Designing a minibinder against a Chloroflexota acyltransferase

The target is an acyltransferase from Chloroflexota.

Target sequence: MGLYLRRQAATPWRYLLEQALQLAVGWVPTVVGIALRAALYRLMMRLDGLVAIEPGVRLRFANQIHLGRGAYLDEGVYLHACPQGIEIGENTYLMHHAELHVYNFRDLPHAFIRIGRNGLISEFNVLRGQGGITIGDNVYTAPLVQILAVNHVYDDPTRPIIEQGITAEGIVIEDDAWIGAGAIILDGVRVGRGAVVAAGAVVAADVPPHTVVGGVPAKVIRSIDGQPPASTKDRTIY

Starting binder sequence: SFSRRSMDEAYRRLANKYIPNDEDLRIAFAMIHAFLASQYEKAPPGQQPSFAREAIQFLEEVAKIFAIVAEILEARRKQ

The predicted pose of the binder on its target:
């Protein structure tokens, strides 16, 4: 029981508050439910104005979650801010079943997830924030994207990998980037401003600004120079 | 008897009484009233007076809850 509670909320009393609020109004459909949650959830989390939270959203460590004005959380979104913290900027949308988990049960000094303004985190995205995830403004991630700011150490062949610990360097996705469907962004990567990651790519190295990368491992396909592609097929990267 | 006008009058009175100084809570309350008004117009004419009565009761409970929320948040700002 004690370990379970420590992984759900900052204190037992906050666990009760957060679960009671989500039980009371977390299920309420229609604009009535949105309005009730926009008002009552201010008691357990930081809201900078009106937000739209759909039914079935699950929140853990809600006191460490900050939503900007106009943020939207679709059905089935899971936010686990344990500990410190999740920040979602103004008018950023998390679509259904996006999962944001800071996952810091090891006292990591830089664990967090921060997403800037006017972003779109599409359906079934998975973000693991052990090393910190910073996503800038106007970033679009397509469905089924994984952003994983953690690795396991495996250097000692005489011991099980699970016993060797983790590294968590962090991930930065700069403003205006577009991350294609099913792409995987690995720990330690910086995706530059306005970069495009093709669908299904596995990004294991930094992506320069205004650059299209693709493949496994991802490699530069071309620079973005402002000219439209010669055909529609050249536009279809995600 | 209870009518759409009764709902609108109750909405204005309750908003001013319980939520005078919190713009976001007033907008949230207006969203609830607008939804209930929409449901009133869809209800069969014979059921509209009872719907309006229940809607006014619901609006009053919501306004009181929003007043409590506003008081708690104000108290936290003063700490």
């Amino acid at each position: 029981m004690g370990l379970y509670l420590r992984r759900q909320a900052a204190t037992p009393w906050r666990y009760l508050l957060e679960q009671a609020l989500q039980l009371a109004v977390g299920w309420v459909p229609t604009v009535v439910g949105i309005a009730l949650r926009a008002a009552l959830y201010r008691l357990m989390m930081r809201l900078d104005g009106l937000v739209a939270i759909e039914p079935g959203v699950r929140l853990r460590f809600a006191n460490q979650i900050h939503l900007g004005r106009g943020a939207y959380l679709d059905e089935g979104v899971y936010l686990h801010a344990c500990p410190q913290g999740i920040e979602i900027g103004e008018n950023t949308y998390l679509m259904h079943h996006a999962e944001l988990h800071v996952y810091n049960f090891r006292d990591l000094p830089h664990a967090f997830i921060r997403i800037g303004r006017n972003g779109l985190i599409s359906e079934f995205n998975v973000l693991r924030g052990q090393g910190g995830i910073t996503i800038g403004d106007n970033v679009y991630t397509a469905p089924l994207v994984q952003i994983l700011a953690v690795n396991h150490v495996y250097d000692d062949p005489t011991r099980p990998i699970i016993e060797q610990g983790i590294t968590a360097e962090g991930i930065v996705i700069e403003d205006d980037a577009w991350i294609g469907a099913g792409a995987i962004i690995l720990d330690g990567v910086r995706v530059g401003r306005g970069a495009v990651v093709a669908a299904g790519a596995v990004v294991a190295a930094d992506v320069p600004p205004h650059t299209v990368v693709g493949g496994v491992p991802a490699k530069v396909i071309r620079s973005i120079d402002g000219q439209p592609p010669a055909s529609t097929k050249d536009r279809t990267i995600y | 008897s209870f009518s759409r006008r009764s709902m609108d009058e109750a909405y204005r009175r309750l908003a001013n009484k319980y939520i005078p100084n919190d713009e976001d809570l007033r907008i949230a309350f207006a969203m609830i009233h607008a939804f209930l008004a929409s449901q009133y117009e869809k209800a069969p004419p014979g059921q509209q007076p009872s719907f309006a009565r229940e809607a006014i009761q619901f609006l009053e409970e919501v306004a009181k809850i929003f007043a409590i929320v506003a008081e708690i948040l104000e108290a936290r700002r003063k700490q």

All structures and effects on binding described here are computed predictions, not laboratory measurements.

1. Problem: What does the swap Phe58Tyr, in the binder's third helix, do to the starting design? Solution: Predicted affinity decreases sharply. Phe58 rests against target Val32, whereas the mutant cannot be placed on the target with confidence. Tyrosine adds only a hydroxyl, which suggests that this nonpolar spot has little tolerance for the extra polarity or length. Phe58 stays.

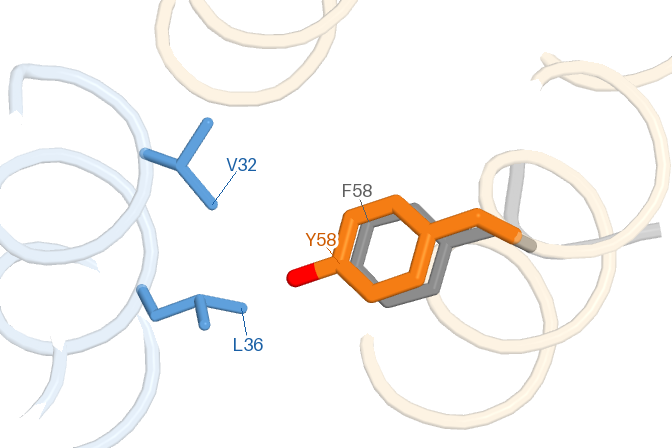
Phe58Tyr beside target Val32 and Leu36, with the old side chain in gray, the new one in orange and target residues in blue. Here and below, any dashes link polar atoms that lie close in one sampled model; only those that persist from model to model count as bonds in the text.

2. Problem: How does the binder fare when Leu25Val, in its second helix, accompanies Phe58Tyr? Solution: This mutant ranks far lower than the starting design. Leu25 originally touches target Ala39 and Arg42, and Phe58 touches target Val32, but no reliable binding arrangement emerges after the swaps. Phe58Tyr alone is enough to cause such a loss, so the effect of the shorter valine is unknown. Neither swap is kept.

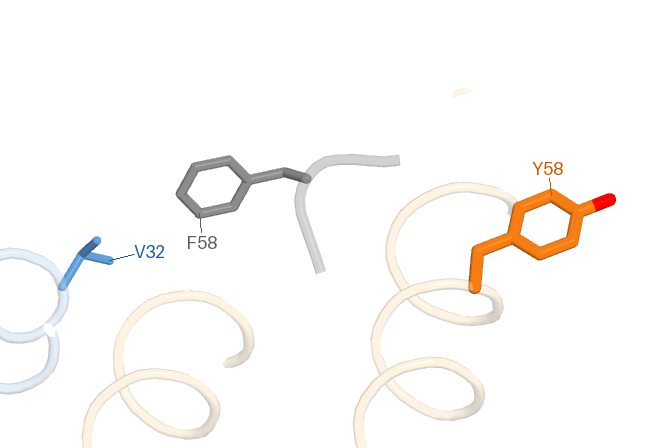
Phe58Tyr near target Val32, with the mutant overlaid on the earlier design's pose.

3. Problem: What follows from Ala28Leu in the binder's second helix? Solution: The swap is expected to enhance affinity. Alanine reaches only target Ala35, while leucine also meets Ala38, Ala39 and Leu50, probably filling nonpolar space left open by the target's small alanines. Nearby, binder Asp24 moves its salt bridge from target Arg69 to Arg42, binder Asp22 loses its own bridge to that Arg42, and binder Met31 leaves target Ala35. This mutant becomes the best design so far.

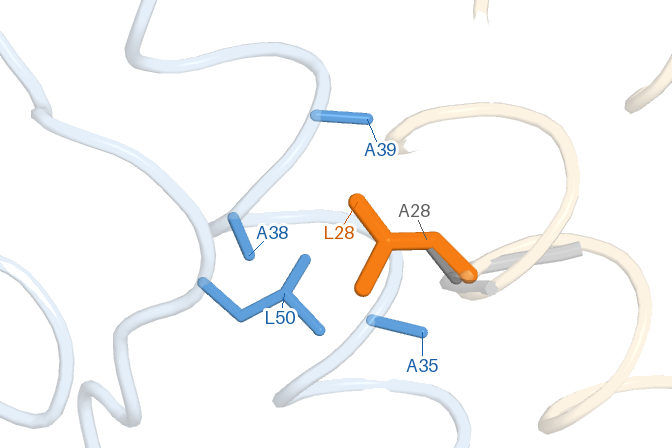
Ala28Leu with target Ala35, Ala38, Ala39 and Leu50.

4. Problem: How does Phe66Val, in the binder's third helix, compare with the best design so far? Solution: It brings a large predicted loss. The phenylalanine ring spans target Leu36, Ala39 and Leu40, and with valine the binder's placement becomes uncertain. A short, branched side chain probably cannot cover this stretch of target helix, even though it is hydrophobic. Phe66 is retained.

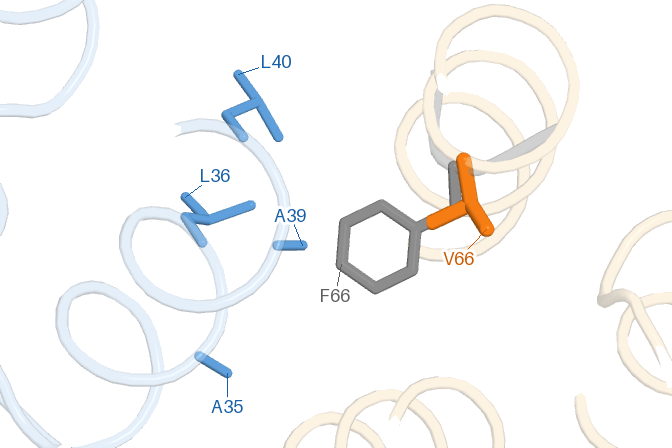
Phe66Val overlaid on the earlier design's pose, with target Ala35, Leu36, Ala39 and Leu40.

5. Problem: What happens with Ile27Met in the binder's second helix and Glu61Arg in its third? Solution: Predicted affinity increases. Methionine lies against target Leu50 just as isoleucine does, and position 61 has no lasting target contact with either side chain. The contacts do not explain the gain, and neither swap can be credited alone. Both are carried forward in the best design so far.

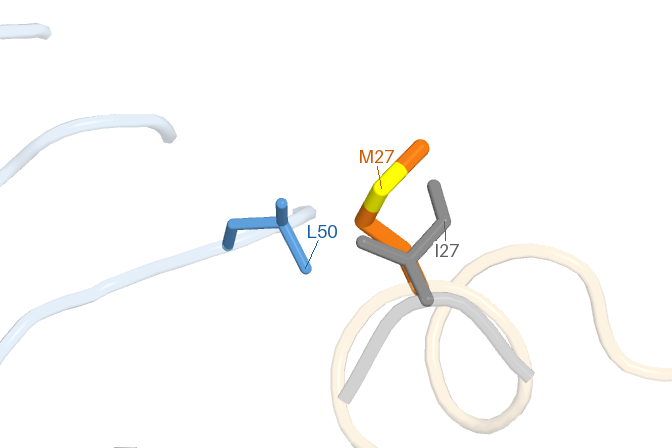
Ile27Met next to target Leu50.

6. Problem: What is the effect of Asp24Trp with Leu25Ile, both in the binder's second helix? Solution: The mutant is predicted to bind far worse. Asp24 forms a salt bridge with target Arg42 and touches the target's loop residues Gly49 and Leu50, while Leu25 meets target Ala39. The mutant has no dependable docked position. Trading the charge for a bulky ring may be responsible, but so may isoleucine's branching close to the helix backbone. Both swaps are dropped.

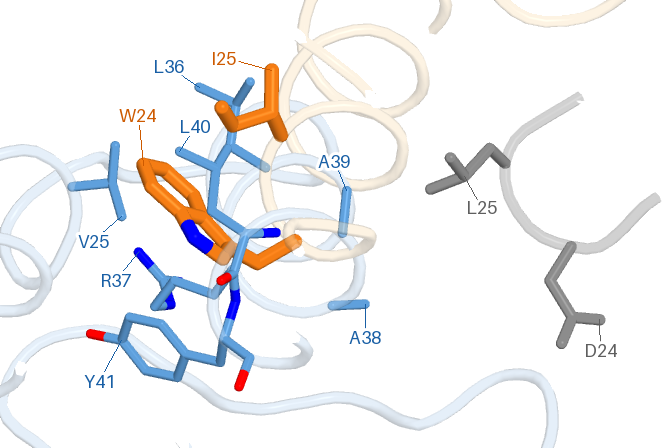
Asp24Trp and Leu25Ile overlaid on the earlier design's pose, with target Val25 and Leu36 through Tyr41.

7. Problem: Where do Glu54Leu and Glu71Ala, in the binder's third helix, leave the design? Solution: It ranks higher than the best design so far. Neither position touches the target consistently, before or after, so the contacts offer no explanation. Leucine and alanine both suit helices and each removes a negative charge, so an effect on the binder's own fold or charge is possible. The swaps are carried forward together, their separate shares unknown.

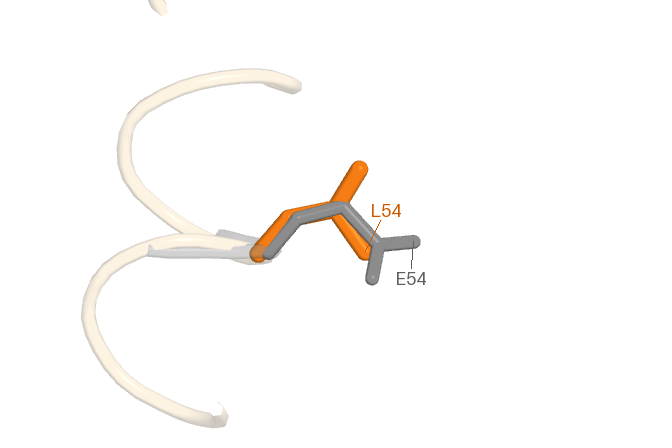
Glu54Leu, with no target residue close enough to be drawn.

8. Problem: How does the binder respond to Met31Trp in its second helix together with Phe66Leu? Solution: The pair is expected to reduce affinity. Tryptophan keeps methionine's contact with target Val31 and adds Ala35 and Leu50. Leu66, however, only grazes target Ala39, where phenylalanine covers Leu36, Ala39 and Leu40, and binder Ile65 loses touch with target Leu40. Thinner packing around position 66 is a likely cause, although Met31Trp is not tested alone. Neither is adopted.

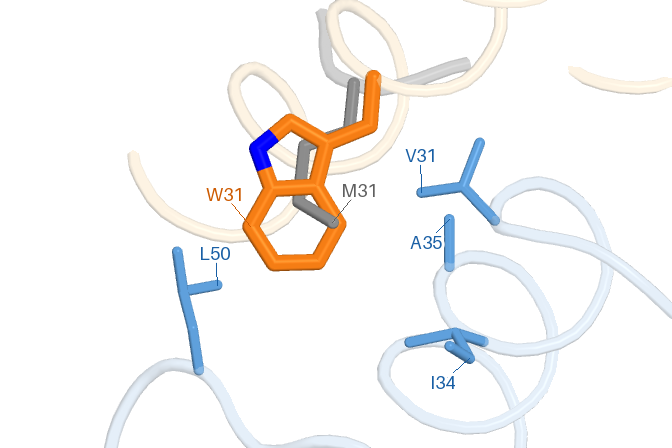
Met31Trp with target Val31, Ile34, Ala35 and Leu50.

9. Problem: What comes of combining Leu28Ala and Phe58Val in the binder? Solution: The result is a predicted loss. Ala28 keeps target Ala35 but gives up Ala38, Ala39 and Leu50, and Val58 no longer holds the contact with target Val32. The salt bridges of binder Asp22 and Asp24 revert to their starting pattern, and binder Met31 regains target Ala35. Undoing the gain from mutant 3 probably contributes, and the smaller residue at 58 may too. Leu28 and Phe58 remain.

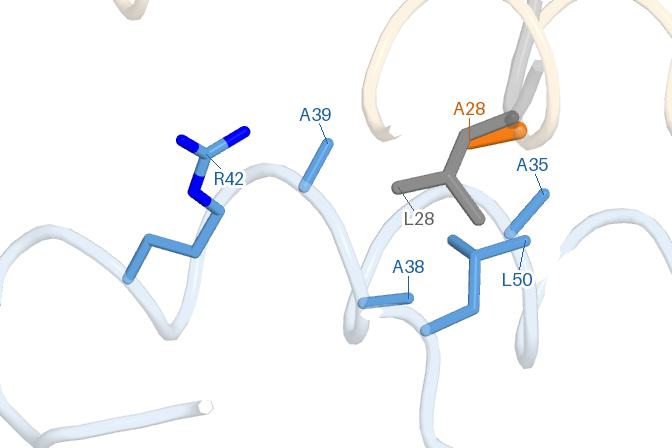
Leu28Ala with target Ala35, Ala38, Ala39, Arg42 and Leu50.

10. Problem: What do Ile72Val and Arg76Pro do near the end of the binder's third helix? Solution: Predicted affinity decreases greatly. Valine preserves isoleucine's contact with target Leu43, but proline loses the hydrogen bond from Arg76 to that residue's backbone and makes no stable contact in its place. Proline also tends to break helices, making it the likelier cause, though the two swaps are not separated. Both are discarded.

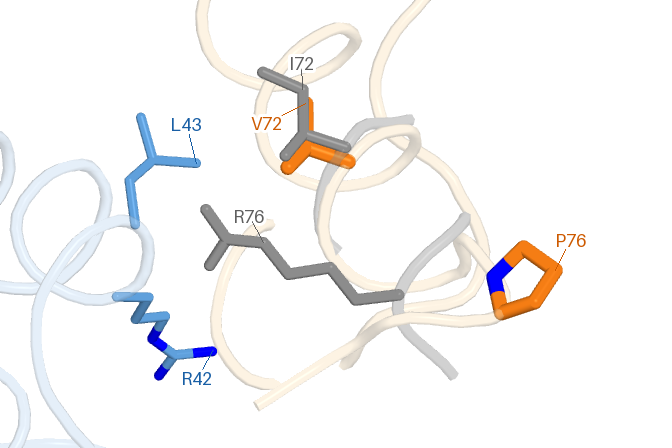
Ile72Val and Arg76Pro beside target Arg42 and Leu43.

11. Problem: How does Ile32Gln, in the binder's second helix, rank? Solution: It ranks far lower than the best design so far. Binder Ile32 nestles among target Val32, Ala35 and Leu36, and with glutamine no trustworthy complex is predicted. Those target side chains offer no hydrogen bonding partners, so burying a polar amide among them is probably costly. Ile32 stays.

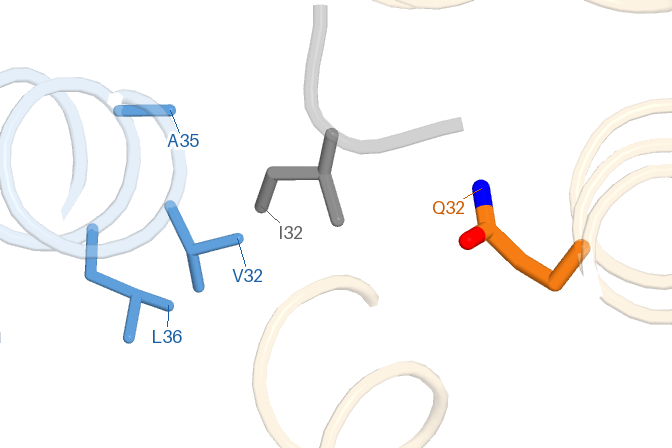
Ile32Gln overlaid on the earlier design's pose, with target Val32, Ala35 and Leu36.

12. Problem: What does Met27Glu mean for the binder? Solution: Predicted affinity is essentially unchanged. Glutamate touches target Leu50 as methionine does. Its carbon stem may supply that contact while the charged tip stays in water, which would suggest a partly exposed position. With no clear gain, the best design so far keeps Met27.

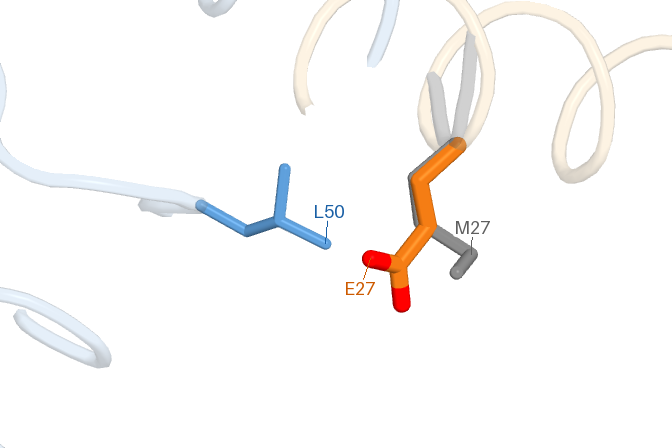
Met27Glu next to target Leu50.

13. Problem: What is the outcome of Leu73Arg in the binder's third helix? Solution: The swap is expected to reduce affinity substantially. Leu73 lies along target Arg42. The new arginine still touches that residue but brings a positive charge close to it, and binder Val69 loses contact with target Leu40. Repulsion between like charges plausibly adds to the cost of disturbed packing. The swap is not kept.

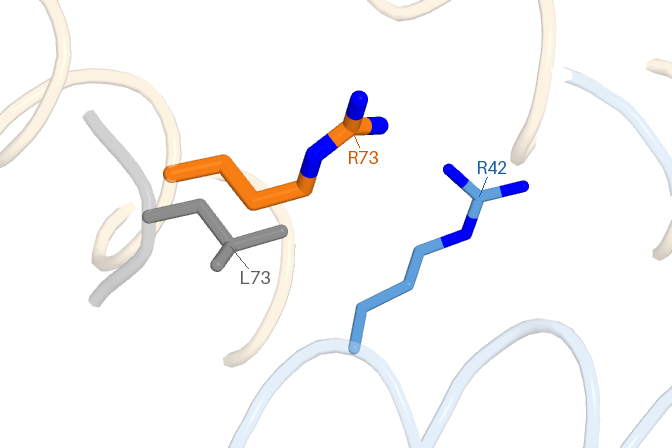
Leu73Arg beside target Arg42.

14. Problem: How do Phe58Leu and Phe66Leu act together in the binder? Solution: They produce a large predicted loss. Leu58 lacks the ring's steady contact with target Val32, and Leu66 gives up target Leu36 and Leu40 while only brushing Ala39. Binder Ile32 also parts from target Leu36. Leucine seems to lack the reach of the aromatic rings, although the loss cannot be divided between the positions. Both phenylalanines stay.

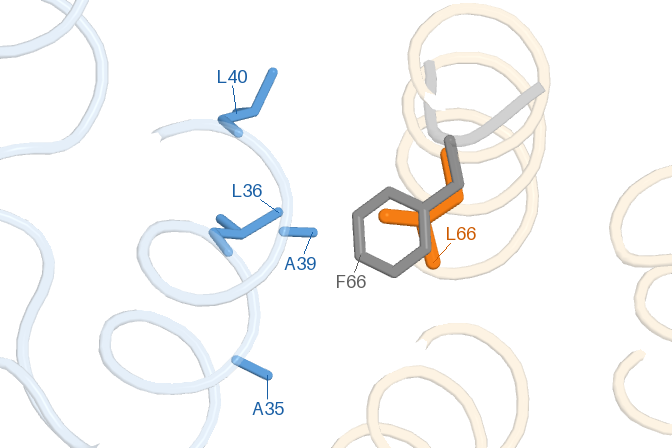
Phe66Leu with target Ala35, Leu36, Ala39 and Leu40.

15. Problem: What happens when the binder carries Leu73Asp? Solution: It is predicted to bind worse. Aspartate replaces leucine's packing against target Arg42 with a salt bridge. That arginine also gains a bridge from binder Asp22, a contact from binder Leu25 and a hydrogen bond to its backbone from binder Arg76. Yet binder Phe66 loses target Leu40. Both charged swaps at 73 thus cost a contact with Leu40, suggesting that nonpolar packing matters more here than pairing charges. Leu73 is retained.

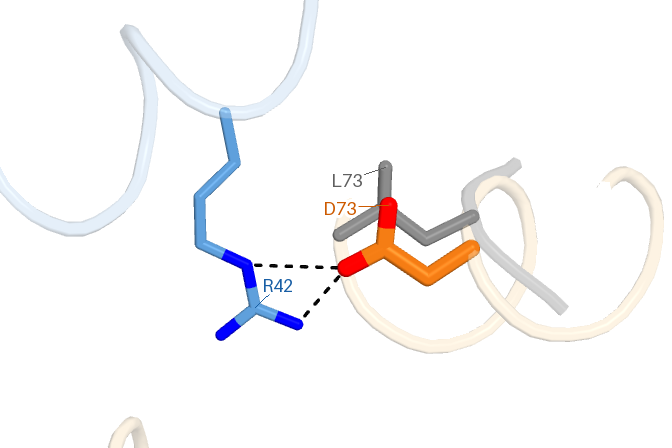
Leu73Asp beside target Arg42.

16. Problem: What results from Met31Val in the binder's second helix and Val69Trp in its third? Solution: Predicted affinity decreases steeply. Binder position 31 still touches the target's Val31. Trp69 keeps valine's contacts with target Leu40 and Leu43, reaches target Leu21 and forms a hydrogen bond to the Leu40 backbone, while binder Ile72 loses target Leu43. The large ring may crowd its neighbor, but the contacts do not readily explain so large a drop, and Met31Val may share in it. Neither swap goes forward.

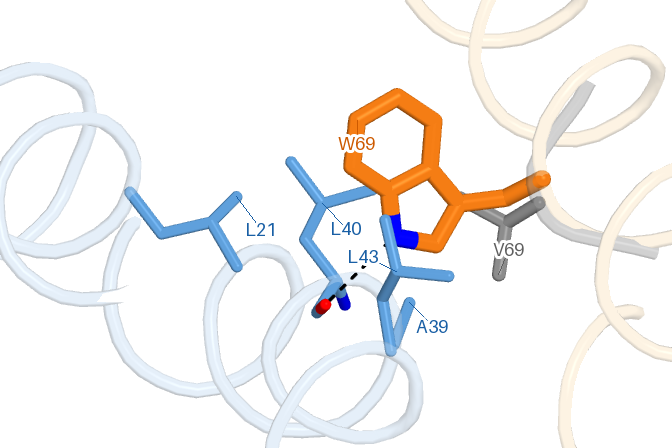
Val69Trp with target Leu21, Ala39, Leu40 and Leu43.

17. Problem: How does Phe35Leu, in the binder's second helix, affect the design? Solution: The mutant is predicted to bind much worse than the best design so far. Phe35 covers target Thr30, Val31 and Val32, where a loop leads into a helix, whereas leucine reaches only Val32. The broad ring appears necessary to span this patch. Phe35 stays.

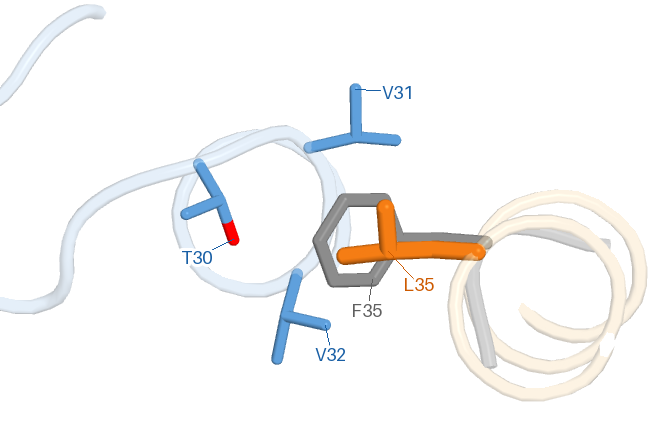
Phe35Leu with target Thr30, Val31 and Val32.

The best design overall is mutant 7, which carries Ile27Met, Ala28Leu, Glu54Leu, Glu61Arg and Glu71Ala. It ranks far higher than the starting design, and its interface is predicted with confidence.

Final binder sequence: SFSRRSMDEAYRRLANKYIPNDEDLRMLFAMIHAFLASQYEKAPPGQQPSFARLAIQFLERVAKIFAIVAAILEARRKQ

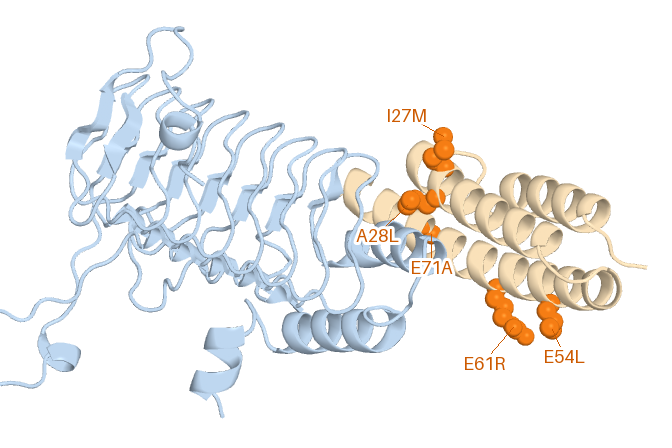
The whole final complex, with the target in pale blue, the binder in pale orange and the side chains that differ from the start as orange spheres.

The predictions favor a binder whose second and third helices cover the target's mostly nonpolar surface from Thr30 to Leu43, along with Leu50. On the binder's second helix, they favor leucine over alanine at 28, hydrophobic isoleucine at 32 and phenylalanine at 35. On the third, they favor phenylalanine at 58 and 66, with Val62, Ile65, Val69 and Ile72 continuing the nonpolar face across target Leu36, Leu40 and Leu43.

Around target Arg42, the favored design uses binder Asp24 for a salt bridge and Leu73 for packing, while Leu25 touches target Ala39 and Arg76 donates a hydrogen bond to the backbone of target Leu43. Binder position 27 accepts methionine or glutamate about equally. Binder Leu54, Arg61 and Ala71 make no steady target contact and are supported only as members of paired swaps.

The predictions argue against shrinking the binder's interface phenylalanines, adding polar groups at 32 or 58, and placing either charge at 73. Tryptophan at 24, 31 or 69 and proline at 76 are also suspect, though each appears only alongside another swap. Added contacts alone do not ensure higher predicted affinity, and the favored design gains them while keeping its central hydrophobic packing intact.